# Reading a nanobody interface through its substitutions

The target is an acyl carrier protein from Streptomyces.

Target sequence: MNGTSETYDRLVDLLVDRFEVDRAEIAPDTRFEDLDMDSLFLVELLLVIQSEFKADIGEDAATPGDTVAAVAALIEGRRPLTSPGAGAAAATGDRA

Starting nanobody, numbered sequentially along the chain: EVQLVESGGGLVQAGGSLRLSCVASGITISESQLAWYRQPPGNERDWVATIVRNFILYADSVKGRFTVSRDNAKNTLYLQMNSLEPEDTATYYCWDNDHEIWGQGTLVTVSS

Backbone model:
Amino acid sequence: MNGTSETYDRLVDLLVDRFEVDRAEIAPDTRFEDLDMDSLFLVELLLVIQSEFKADIGEDAATPGDTVAAVAALIEGRRPLTSPGAGAAAATGDRA
Amino acid sequence: EVQLVESGGGLVQAGGSLRLSCVASGITISESQLAWYRQPPGNERDWVATIVRNFILYADSVKGRFTVSRDNAKNTLYLQMNSLEPEDTATYYCWDNDHEIWGQGTLVTVSS
Repeated sequence: MNGTSETYDRLVDLLVDRFEVDRAEIAPDTRFEDLDMDSLFLVELLLVIQSEFKADIGEDAATPGDTVAAVAALIEGRRPLTSPGAGAAAATGDRA
Repeated sequence: EVQLVESGGGLVQAGGSLRLSCVASGITISESQLAWYRQPPGNERDWVATIVRNFILYADSVKGRFTVSRDNAKNTLYLQMNSLEPEDTATYYCWDNDHEIWGQGTLVTVSS
């Protein structure tokens, strides 16, 4: 799969480095359950994500049925509000 | 049954704009994890953007030019494509994560 983002790439690196996932198995549409991650592994992953990305995403923000790209979207939208445009695609001016 | 139907593709000049639609049935788009993908001629399918609830992630290659939005009343996902380039030529697909369903695709051709 071509097409990446910086947040997605960092999440992939985290999965490979900290959770020993084979990089070749990871794509934007890969579900965590496809990587044999159950709810307990995902809770651990979300805690590590919160620390590494400084994102307040909570322990139950995702499920094993979520894709890697979906979790990356949650990370991007849950970052601190020092950049209010990051999670505000709807604030483009025509949906106010 | 879940269905996704893309439309709005066509021929457009470089620098132009086009809005694609993905009409969903059998799901509620505000509660779904949806994505746009595209397949350039002779190439693999590329991820374009993912939307989950009110969070959106764009591929770097389209960030700033493409915008995803929803119309919940029409149960429709949109992809607004601005500043189109010939390399954006592809068949565009929407994808529903929970049901692993693709739409049929809509062809976008960007001419110089």

All structures and shifts in binding described here come from computation, not experiment.

## Leucine in place of Phe55

Q: What happens when the binder trades this aromatic ring in CDR2 for a smaller hydrophobic group?

A: The substitution is predicted to be neutral. Phe55 lies against target Ala73, Leu74, Gly77 and Arg78, along a helix. Leucine meets target Ala72 and Ala73 instead, with the nanobody in a different pose. The starting design remains the parent sequence, the best so far, on which the next candidate is built.

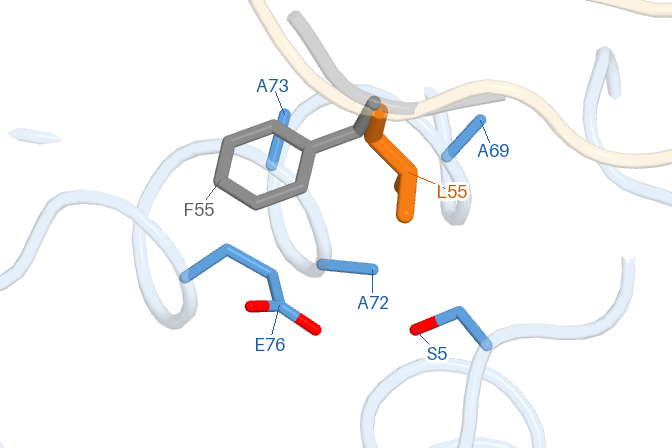
Leucine in place of Phe55 near target Ala72 and Ala73, with the old binder overlaid on the new pose (old side chain gray, new orange, target blue). The close-ups each come from a single predicted structure, whose polar contacts are dashed; only those that persist from model to model count as bonds in the text.

## Arginine in place of Phe55, tyrosine in place of Leu57

Q: How does the binder fare with more polar groups at two CDR2 positions?

A: It is far less likely to bind, by the model. Phe55 and Leu57 together cover much of the target helix from Ala72 to Arg78, whereas this candidate cannot be placed reliably. Charge and bulk may suit that alanine-rich patch poorly, but their effects cannot be separated.

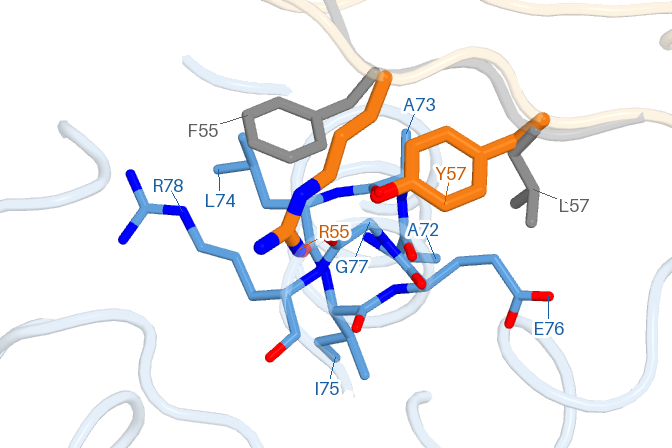
Arginine and tyrosine in place of Phe55 and Leu57, overlaid on the earlier pose beside target Ala72 through Arg78.

## Tyrosine in place of Gln33, tryptophan in place of Phe55

Q: What do large aromatic side chains do in the binder's CDR1 and CDR2?

A: Predicted affinity is much lower. In the parent sequence, Gln33 hydrogen-bonds to target Asp66 and Phe55 rests on the helix. No dependable complex emerges with the new rings, perhaps because one or both are too large.

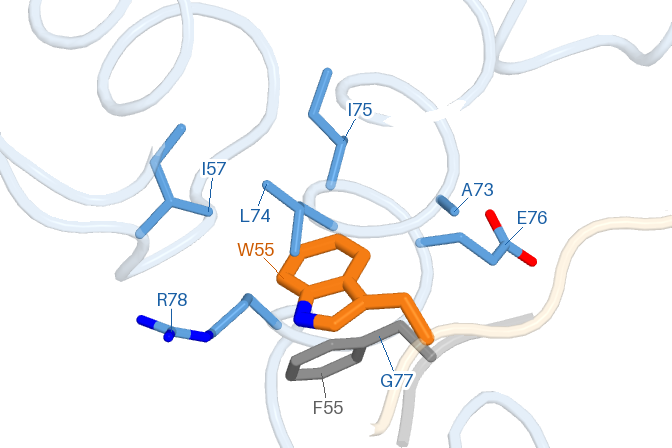
Tryptophan in place of Phe55, superimposed on the earlier pose near target Ala73, Leu74, Gly77 and Arg78.

## Tyrosine in place of Val52, glycine in place of Arg53

Q: Suppose one CDR2 side chain grows while its neighbor disappears. What follows?

A: Predicted affinity is essentially unchanged, and the pair is not kept. Tyrosine preserves valine's contacts with target Ala70 and Leu74, adding hydrogen bonds to target Asp66 and the Ala61 backbone. Glycine removes a positive charge near target Arg78. Binder Gln33 and Asn97 also gain hydrogen bonds, so extra contacts need not mean a better prediction.

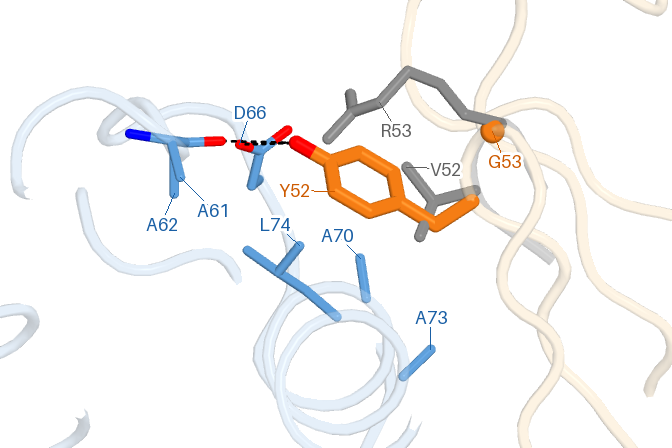
Tyrosine and glycine in place of Val52 and Arg53, with target Ala61, Asp66, Ala70 and Leu74.

## Aspartate in place of Asn97

Q: This CDR3 side chain keeps its shape but becomes negative. How does the model respond?

A: The change is predicted to be strongly deleterious. Asn97 hydrogen-bonds to the backbone of target Gly65 and touches target Thr67, while aspartate leaves the pose uncertain. Repulsion from nearby target Asp66 is a plausible cause.

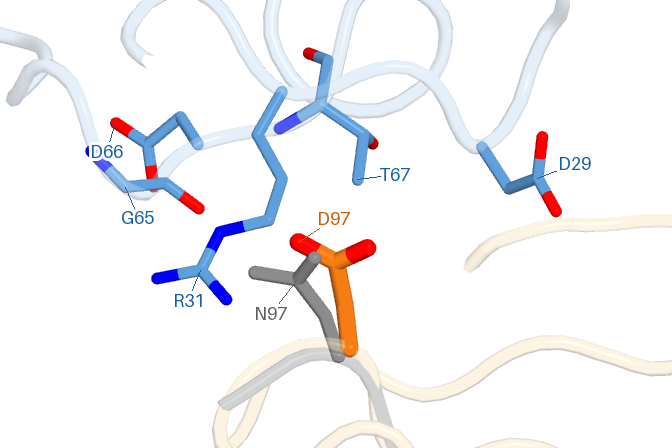
Aspartate in place of Asn97, overlaid on the earlier pose by target Gly65, Asp66 and Thr67.

## Leucine in place of both Gln33 and Asn97

Q: What if the binder's amides in CDR1 and CDR3 both turn hydrophobic?

A: By the model, binding becomes far less likely. The amides hydrogen-bond to the target loop at Gly65 and Asp66, which leucine side chains cannot do, and no convincing arrangement is found. This loop appears to prefer a polar partner at one or both positions.

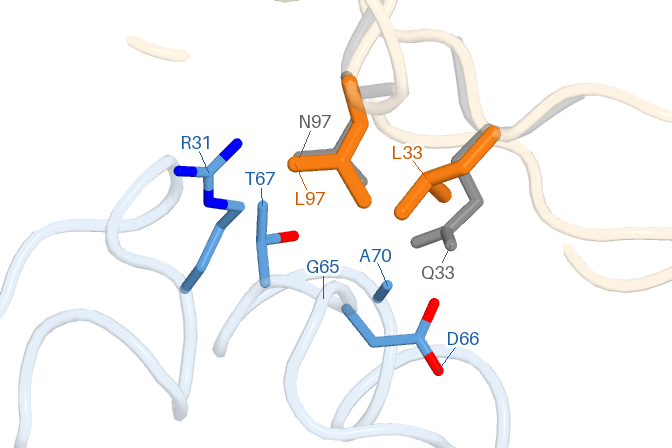
Leucines in place of Gln33 and Asn97, with target Arg31, Gly65, Asp66 and Thr67.

## Histidine in place of Ser32, glycine in place of Arg53

Q: How does glycine at binder position 53 do alongside a CDR1 substitution?

A: Predicted affinity is lower. Neither serine nor histidine keeps a target contact, and glycine again removes the charge near target Arg78. Elsewhere, binder Gln33 gains target Ala70 while binder Phe55 loses target Ala73. Since glycine also belongs to a neutral pair, it cannot simply take the blame.

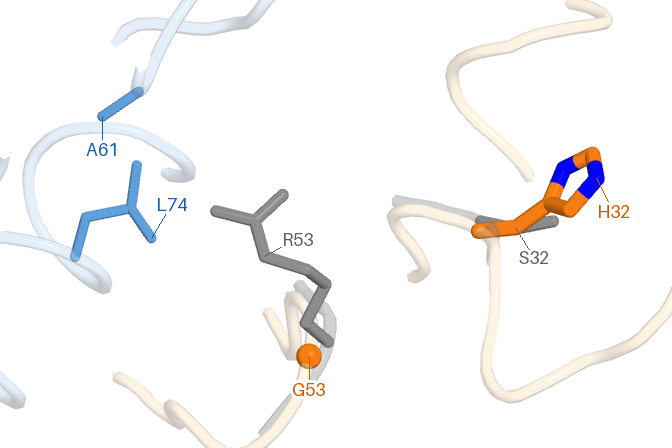
Histidine and glycine in place of Ser32 and Arg53, with target Ala61 and Leu74.

## Arginine in place of Glu100

Q: What comes of reversing a charge in the binder's CDR3?

A: The reversal is predicted to be beneficial, and this candidate becomes the parent sequence. Glu100 forms a salt bridge with target Arg31, whereas arginine pairs with target Asp34. The new bridge apparently outweighs having a like charge near target Arg31, perhaps because the surrounding surface is acidic.

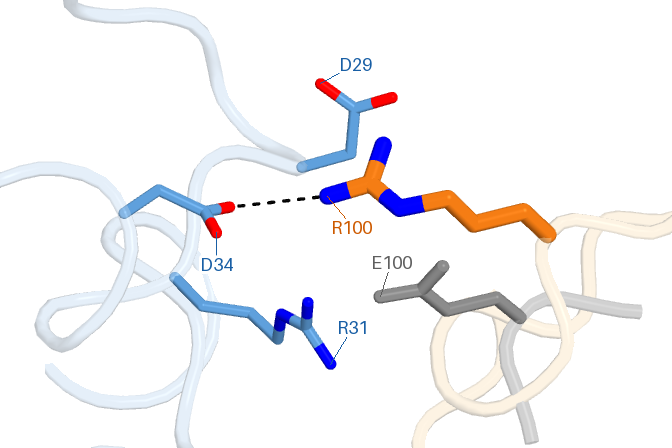
Arginine in place of Glu100, with target Asp29, Arg31 and Asp34.

## Isoleucine in place of Leu57

Q: Does it matter where this CDR2 side chain branches?

A: The model finds binding about equally likely, so the parent sequence stands. Isoleucine retains leucine's contacts with target Ala72, Ala73 and Glu76 and adds target Ser5. Either hydrophobic shape seems to fit this helix face.

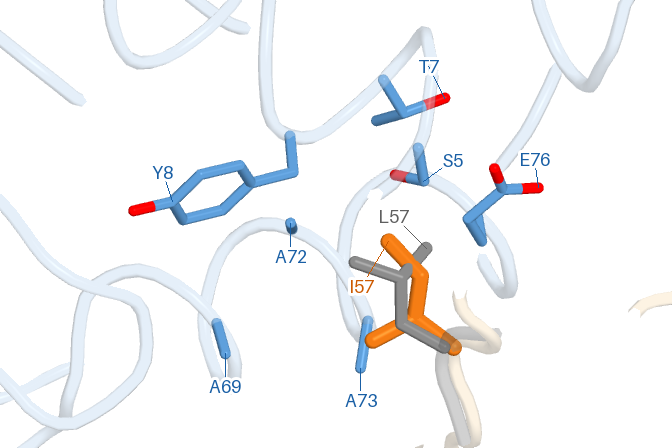
Isoleucine in place of Leu57, with target Ser5, Ala72, Ala73 and Glu76.

## Isoleucine in place of Leu57, valine in place of Ala59

Q: And when that isoleucine comes with a second branched residue in CDR2?

A: Predicted affinity is higher, and both substitutions are carried forward. Isoleucine again adds target Ser5. Where alanine touches only target Gly3, valine also reaches Thr4, and binder Trp47 gains target Tyr8. As isoleucine alone is neutral, valine's fuller packing on the target's N-terminal segment probably makes the difference, alone or in cooperation with it.

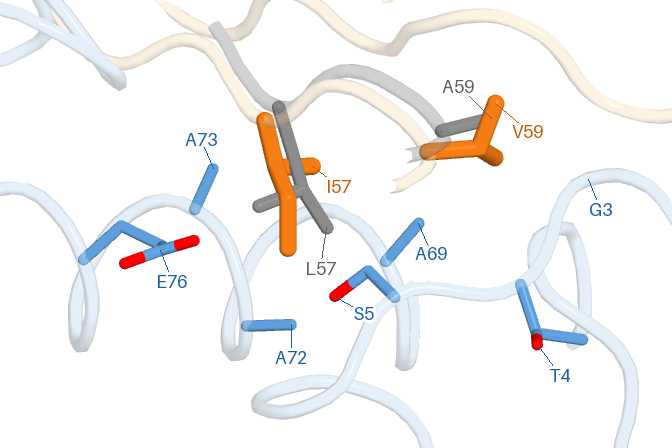
Isoleucine and valine in place of Leu57 and Ala59, with target Gly3, Thr4, Ser5 and Ala73.

## Isoleucine in place of Tyr58

Q: What is the effect of removing the ring between those two binder residues?

A: It is predicted to be neutral, and tyrosine stays. Tyr58 only grazes target Ser5, and isoleucine makes no lasting contact, so little of the interface seems to be at stake.

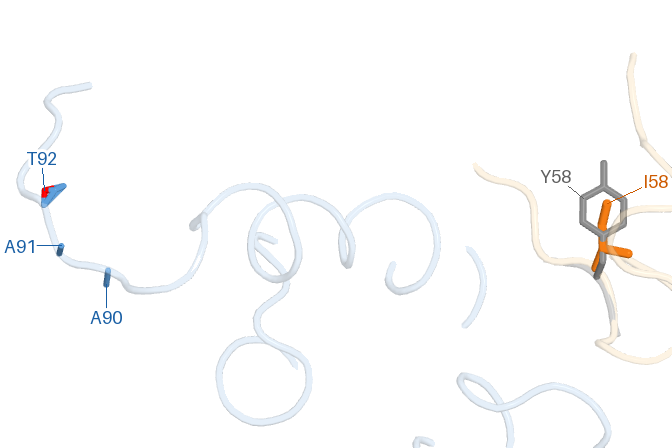
Isoleucine in place of Tyr58, with target Ala90, Ala91 and Thr92.

## Methionine in place of Ile57, glutamate in place of Tyr58

Q: How do a flexible side chain and an acid fare in this stretch of CDR2?

A: The candidate has much lower predicted affinity. Methionine keeps the helix contacts and exchanges target Ser5 for Thr7, while glutamate brushes target Ser5 just as tyrosine does. These small differences do not explain the loss, though adding negative charge against an acidic target may contribute.

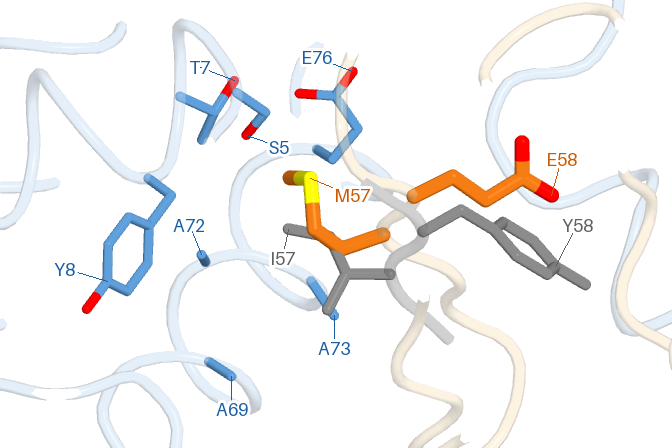
Methionine and glutamate in place of Ile57 and Tyr58, with target Ser5, Thr7, Ala72 and Glu76.

## Tryptophan in place of Ile56, serine in place of Asn97

Q: What results from enlarging a CDR2 residue while shrinking one in CDR3?

A: This candidate is more likely to bind, by the model, and becomes the parent sequence. Tryptophan, like isoleucine, only skims target Ala73 and Glu76. Serine trades asparagine's packing on target Thr67 for light contact with Thr67 and Arg31.

The gains appear elsewhere: binder Arg53 forms a salt bridge with target Asp66, binder Trp95 meets target Asp29, and the backbone of binder Asp98 hydrogen-bonds to target Arg31. The loops may settle more favorably, but neither substitution can be credited alone.

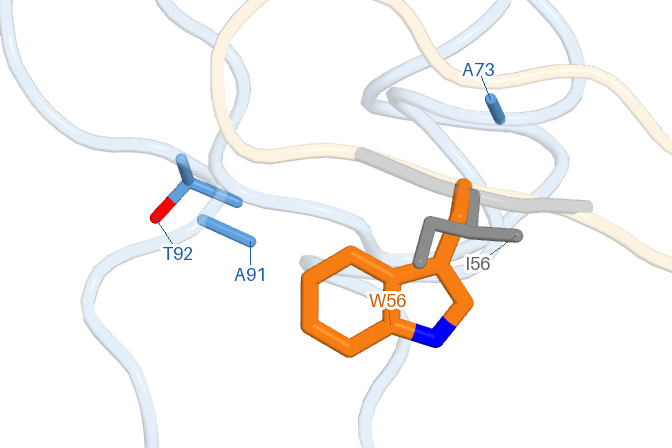
Tryptophan in place of Ile56, with target Ala73, Ala91 and Thr92.

## Leucine in place of Tyr58, arginine in place of Val59

Q: What if the end of CDR2 loses its ring and acquires a positive charge?

A: The pair is predicted to be highly deleterious. Val59 sits against target Gly3 and Thr4, and Tyr58 lightly touches target Ser5. Neither replacement holds a contact, and the nanobody adopts another pose. Arginine may be too long and polar for valine's site.

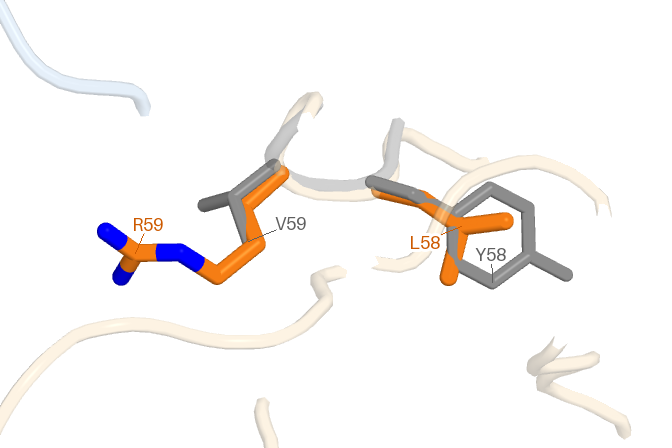
Leucine and arginine in place of Tyr58 and Val59, with the old binder overlaid on the new pose and no target residue near enough to draw.

## Methionine in place of Thr50, threonine in place of Phe55

Q: How does the binder take to moving bulk from one CDR2 position to another?

A: Its predicted affinity falls steeply. Thr50 fits against target Ala69, and Phe55 spans target Ala73, Leu74, Gly77 and Arg78. The candidate has no trustworthy pose, which could reflect crowding by methionine, loss of the ring's hydrophobic surface, or both.

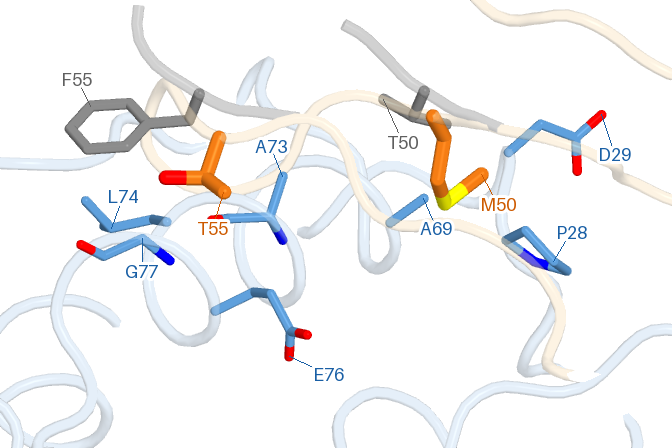
Methionine and threonine in place of Thr50 and Phe55, superimposed on the earlier pose near target Ala69, Ala73 and Leu74.

## Lysine in place of Arg53, glycine in place of Ser97

Q: CDR2 keeps its charge, and CDR3 gives up a small side chain. What does the model say?

A: It finds binding much less likely. Arg53 engages both target Asp66 and the Ala61 backbone, whereas lysine bonds to the backbone of target Gly77 in a shifted pose. Glycine loses serine's faint contacts, and binder Asp60 loses its hydrogen bond to the backbone of target Glu6. Arginine's forked head may matter beyond its charge, though glycine could also loosen CDR3.

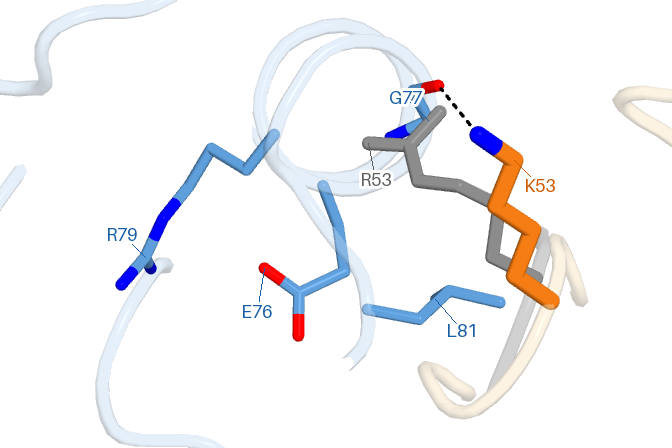
Lysine in place of Arg53 near target Glu76 and Gly77, with the old binder overlaid on the new pose.

## Serine in place of Gln33

Q: What happens when this CDR1 residue stays polar but gets shorter?

A: Predicted affinity is far lower. Gln33 now hydrogen-bonds to the backbone of target Gly65 and Thr67 and to the Thr67 side chain, while resting on target Asp66. With serine, the model settles on no clear complex. As a lone substitution, this suggests that glutamine's reach and amide group matter.

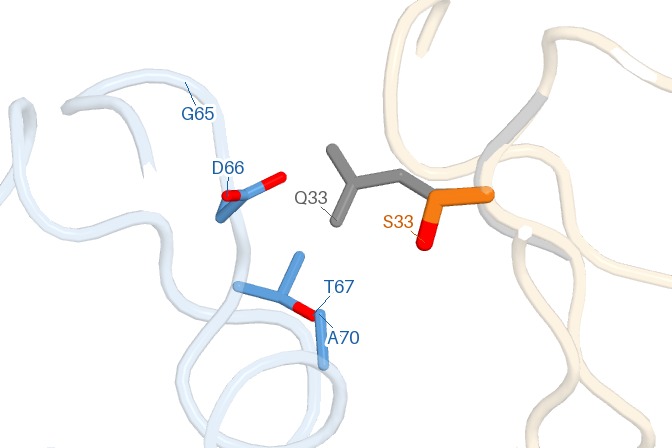
Serine in place of Gln33, overlaid on the earlier pose by target Gly65, Asp66 and Thr67.

## Serine in place of Val52, proline in place of Ser97

Q: How do a hydroxyl in CDR2 and a stiffer backbone in CDR3 combine?

A: Together they are predicted to be strongly deleterious. Serine touches target Ala70 as valine does, and proline presses on target Thr67, which Ser97 only brushes. The pose shifts, however: binder Trp56 picks up target Ala91, and binder Asp60 loses its bond to target Glu6. The local contacts explain little, though proline may distort the loop.

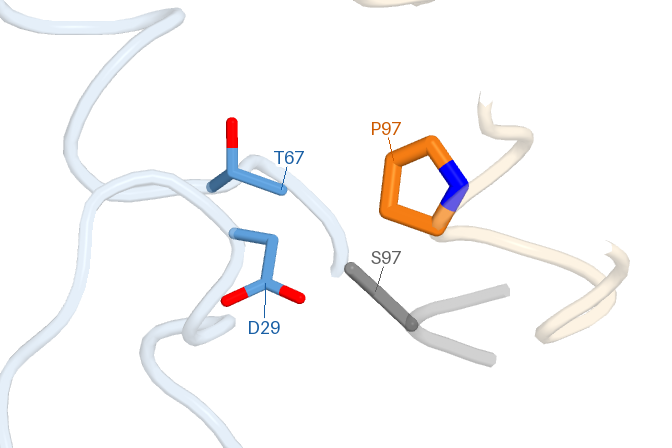
Proline in place of Ser97, with target Asp29 and Thr67.

## Threonine in place of Arg53, isoleucine in place of Tyr58

Q: Where do two smaller, branched CDR2 residues leave the binder?

A: They leave it far less likely to bind, by the model. Arginine's bonds to target Asp66 and Ala61 give way to a glancing contact with target Ala73 in a different pose, and isoleucine loses tyrosine's slight touch on target Ser5. Because that isoleucine is neutral in an earlier parent sequence, losing Arg53 is the likelier cause.

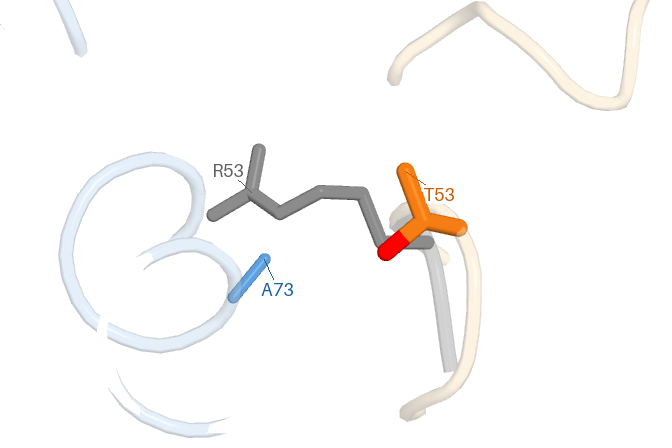
Threonine in place of Arg53 near target Ala73, with the old binder overlaid on the new pose.

## The resulting design and the target's preferences

The best design has tryptophan in place of Ile56, isoleucine in place of Leu57, valine in place of Ala59, serine in place of Asn97 and arginine in place of Glu100. Its predicted affinity is far higher than the starting nanobody's, and its interface is modelled with confidence.

Final sequence: EVQLVESGGGLVQAGGSLRLSCVASGITISESQLAWYRQPPGNERDWVATIVRNFWIYVDSVKGRFTVSRDNAKNTLYLQMNSLEPEDTATYYCWDSDHRIWGQGTLVTVSS

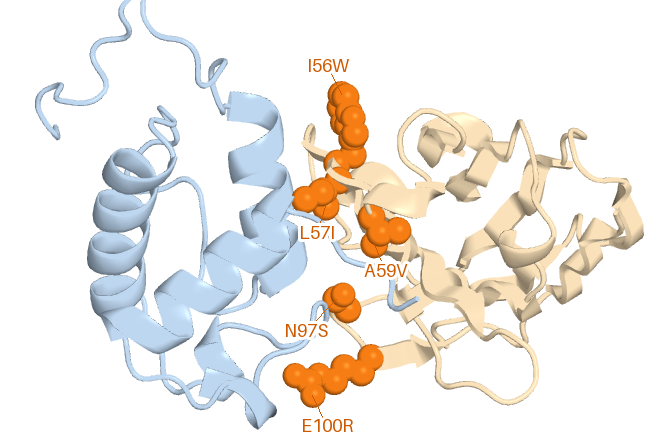
The whole final complex, with the target pale blue, the binder pale orange and the side chains that differ from the start as orange spheres.

Against the target helix from Ala69 to Arg78 and the N-terminal segment beside it, the predictions favor mostly hydrophobic binder side chains: Phe55 and compact residues such as Thr50, Val52, Ile57 and Val59. Leucine is also tolerated at 55 and 57 in earlier designs. The binder's framework, never varied here, joins in: Trp47 lies on target Tyr8 and Pro28, Asp60 bonds to the target's N-terminal backbone, and Lys63 pairs with target Glu76.

For the target's polar patches, they favor long side chains that can donate hydrogen bonds: binder Gln33 for target Gly65 to Thr67, binder Arg53 for target Asp66, and binder Arg100 for target Asp34. A small polar serine at binder position 97 is favored in company with Trp56.

The predictions argue against shortening binder Gln33 to serine or placing aspartate at 97. Less certainly, because the substitutions come in pairs, they also discourage polar residues at 55, charges at 58 or 59, glycine or proline at 97, and replacing Arg53 once its salt bridge has formed.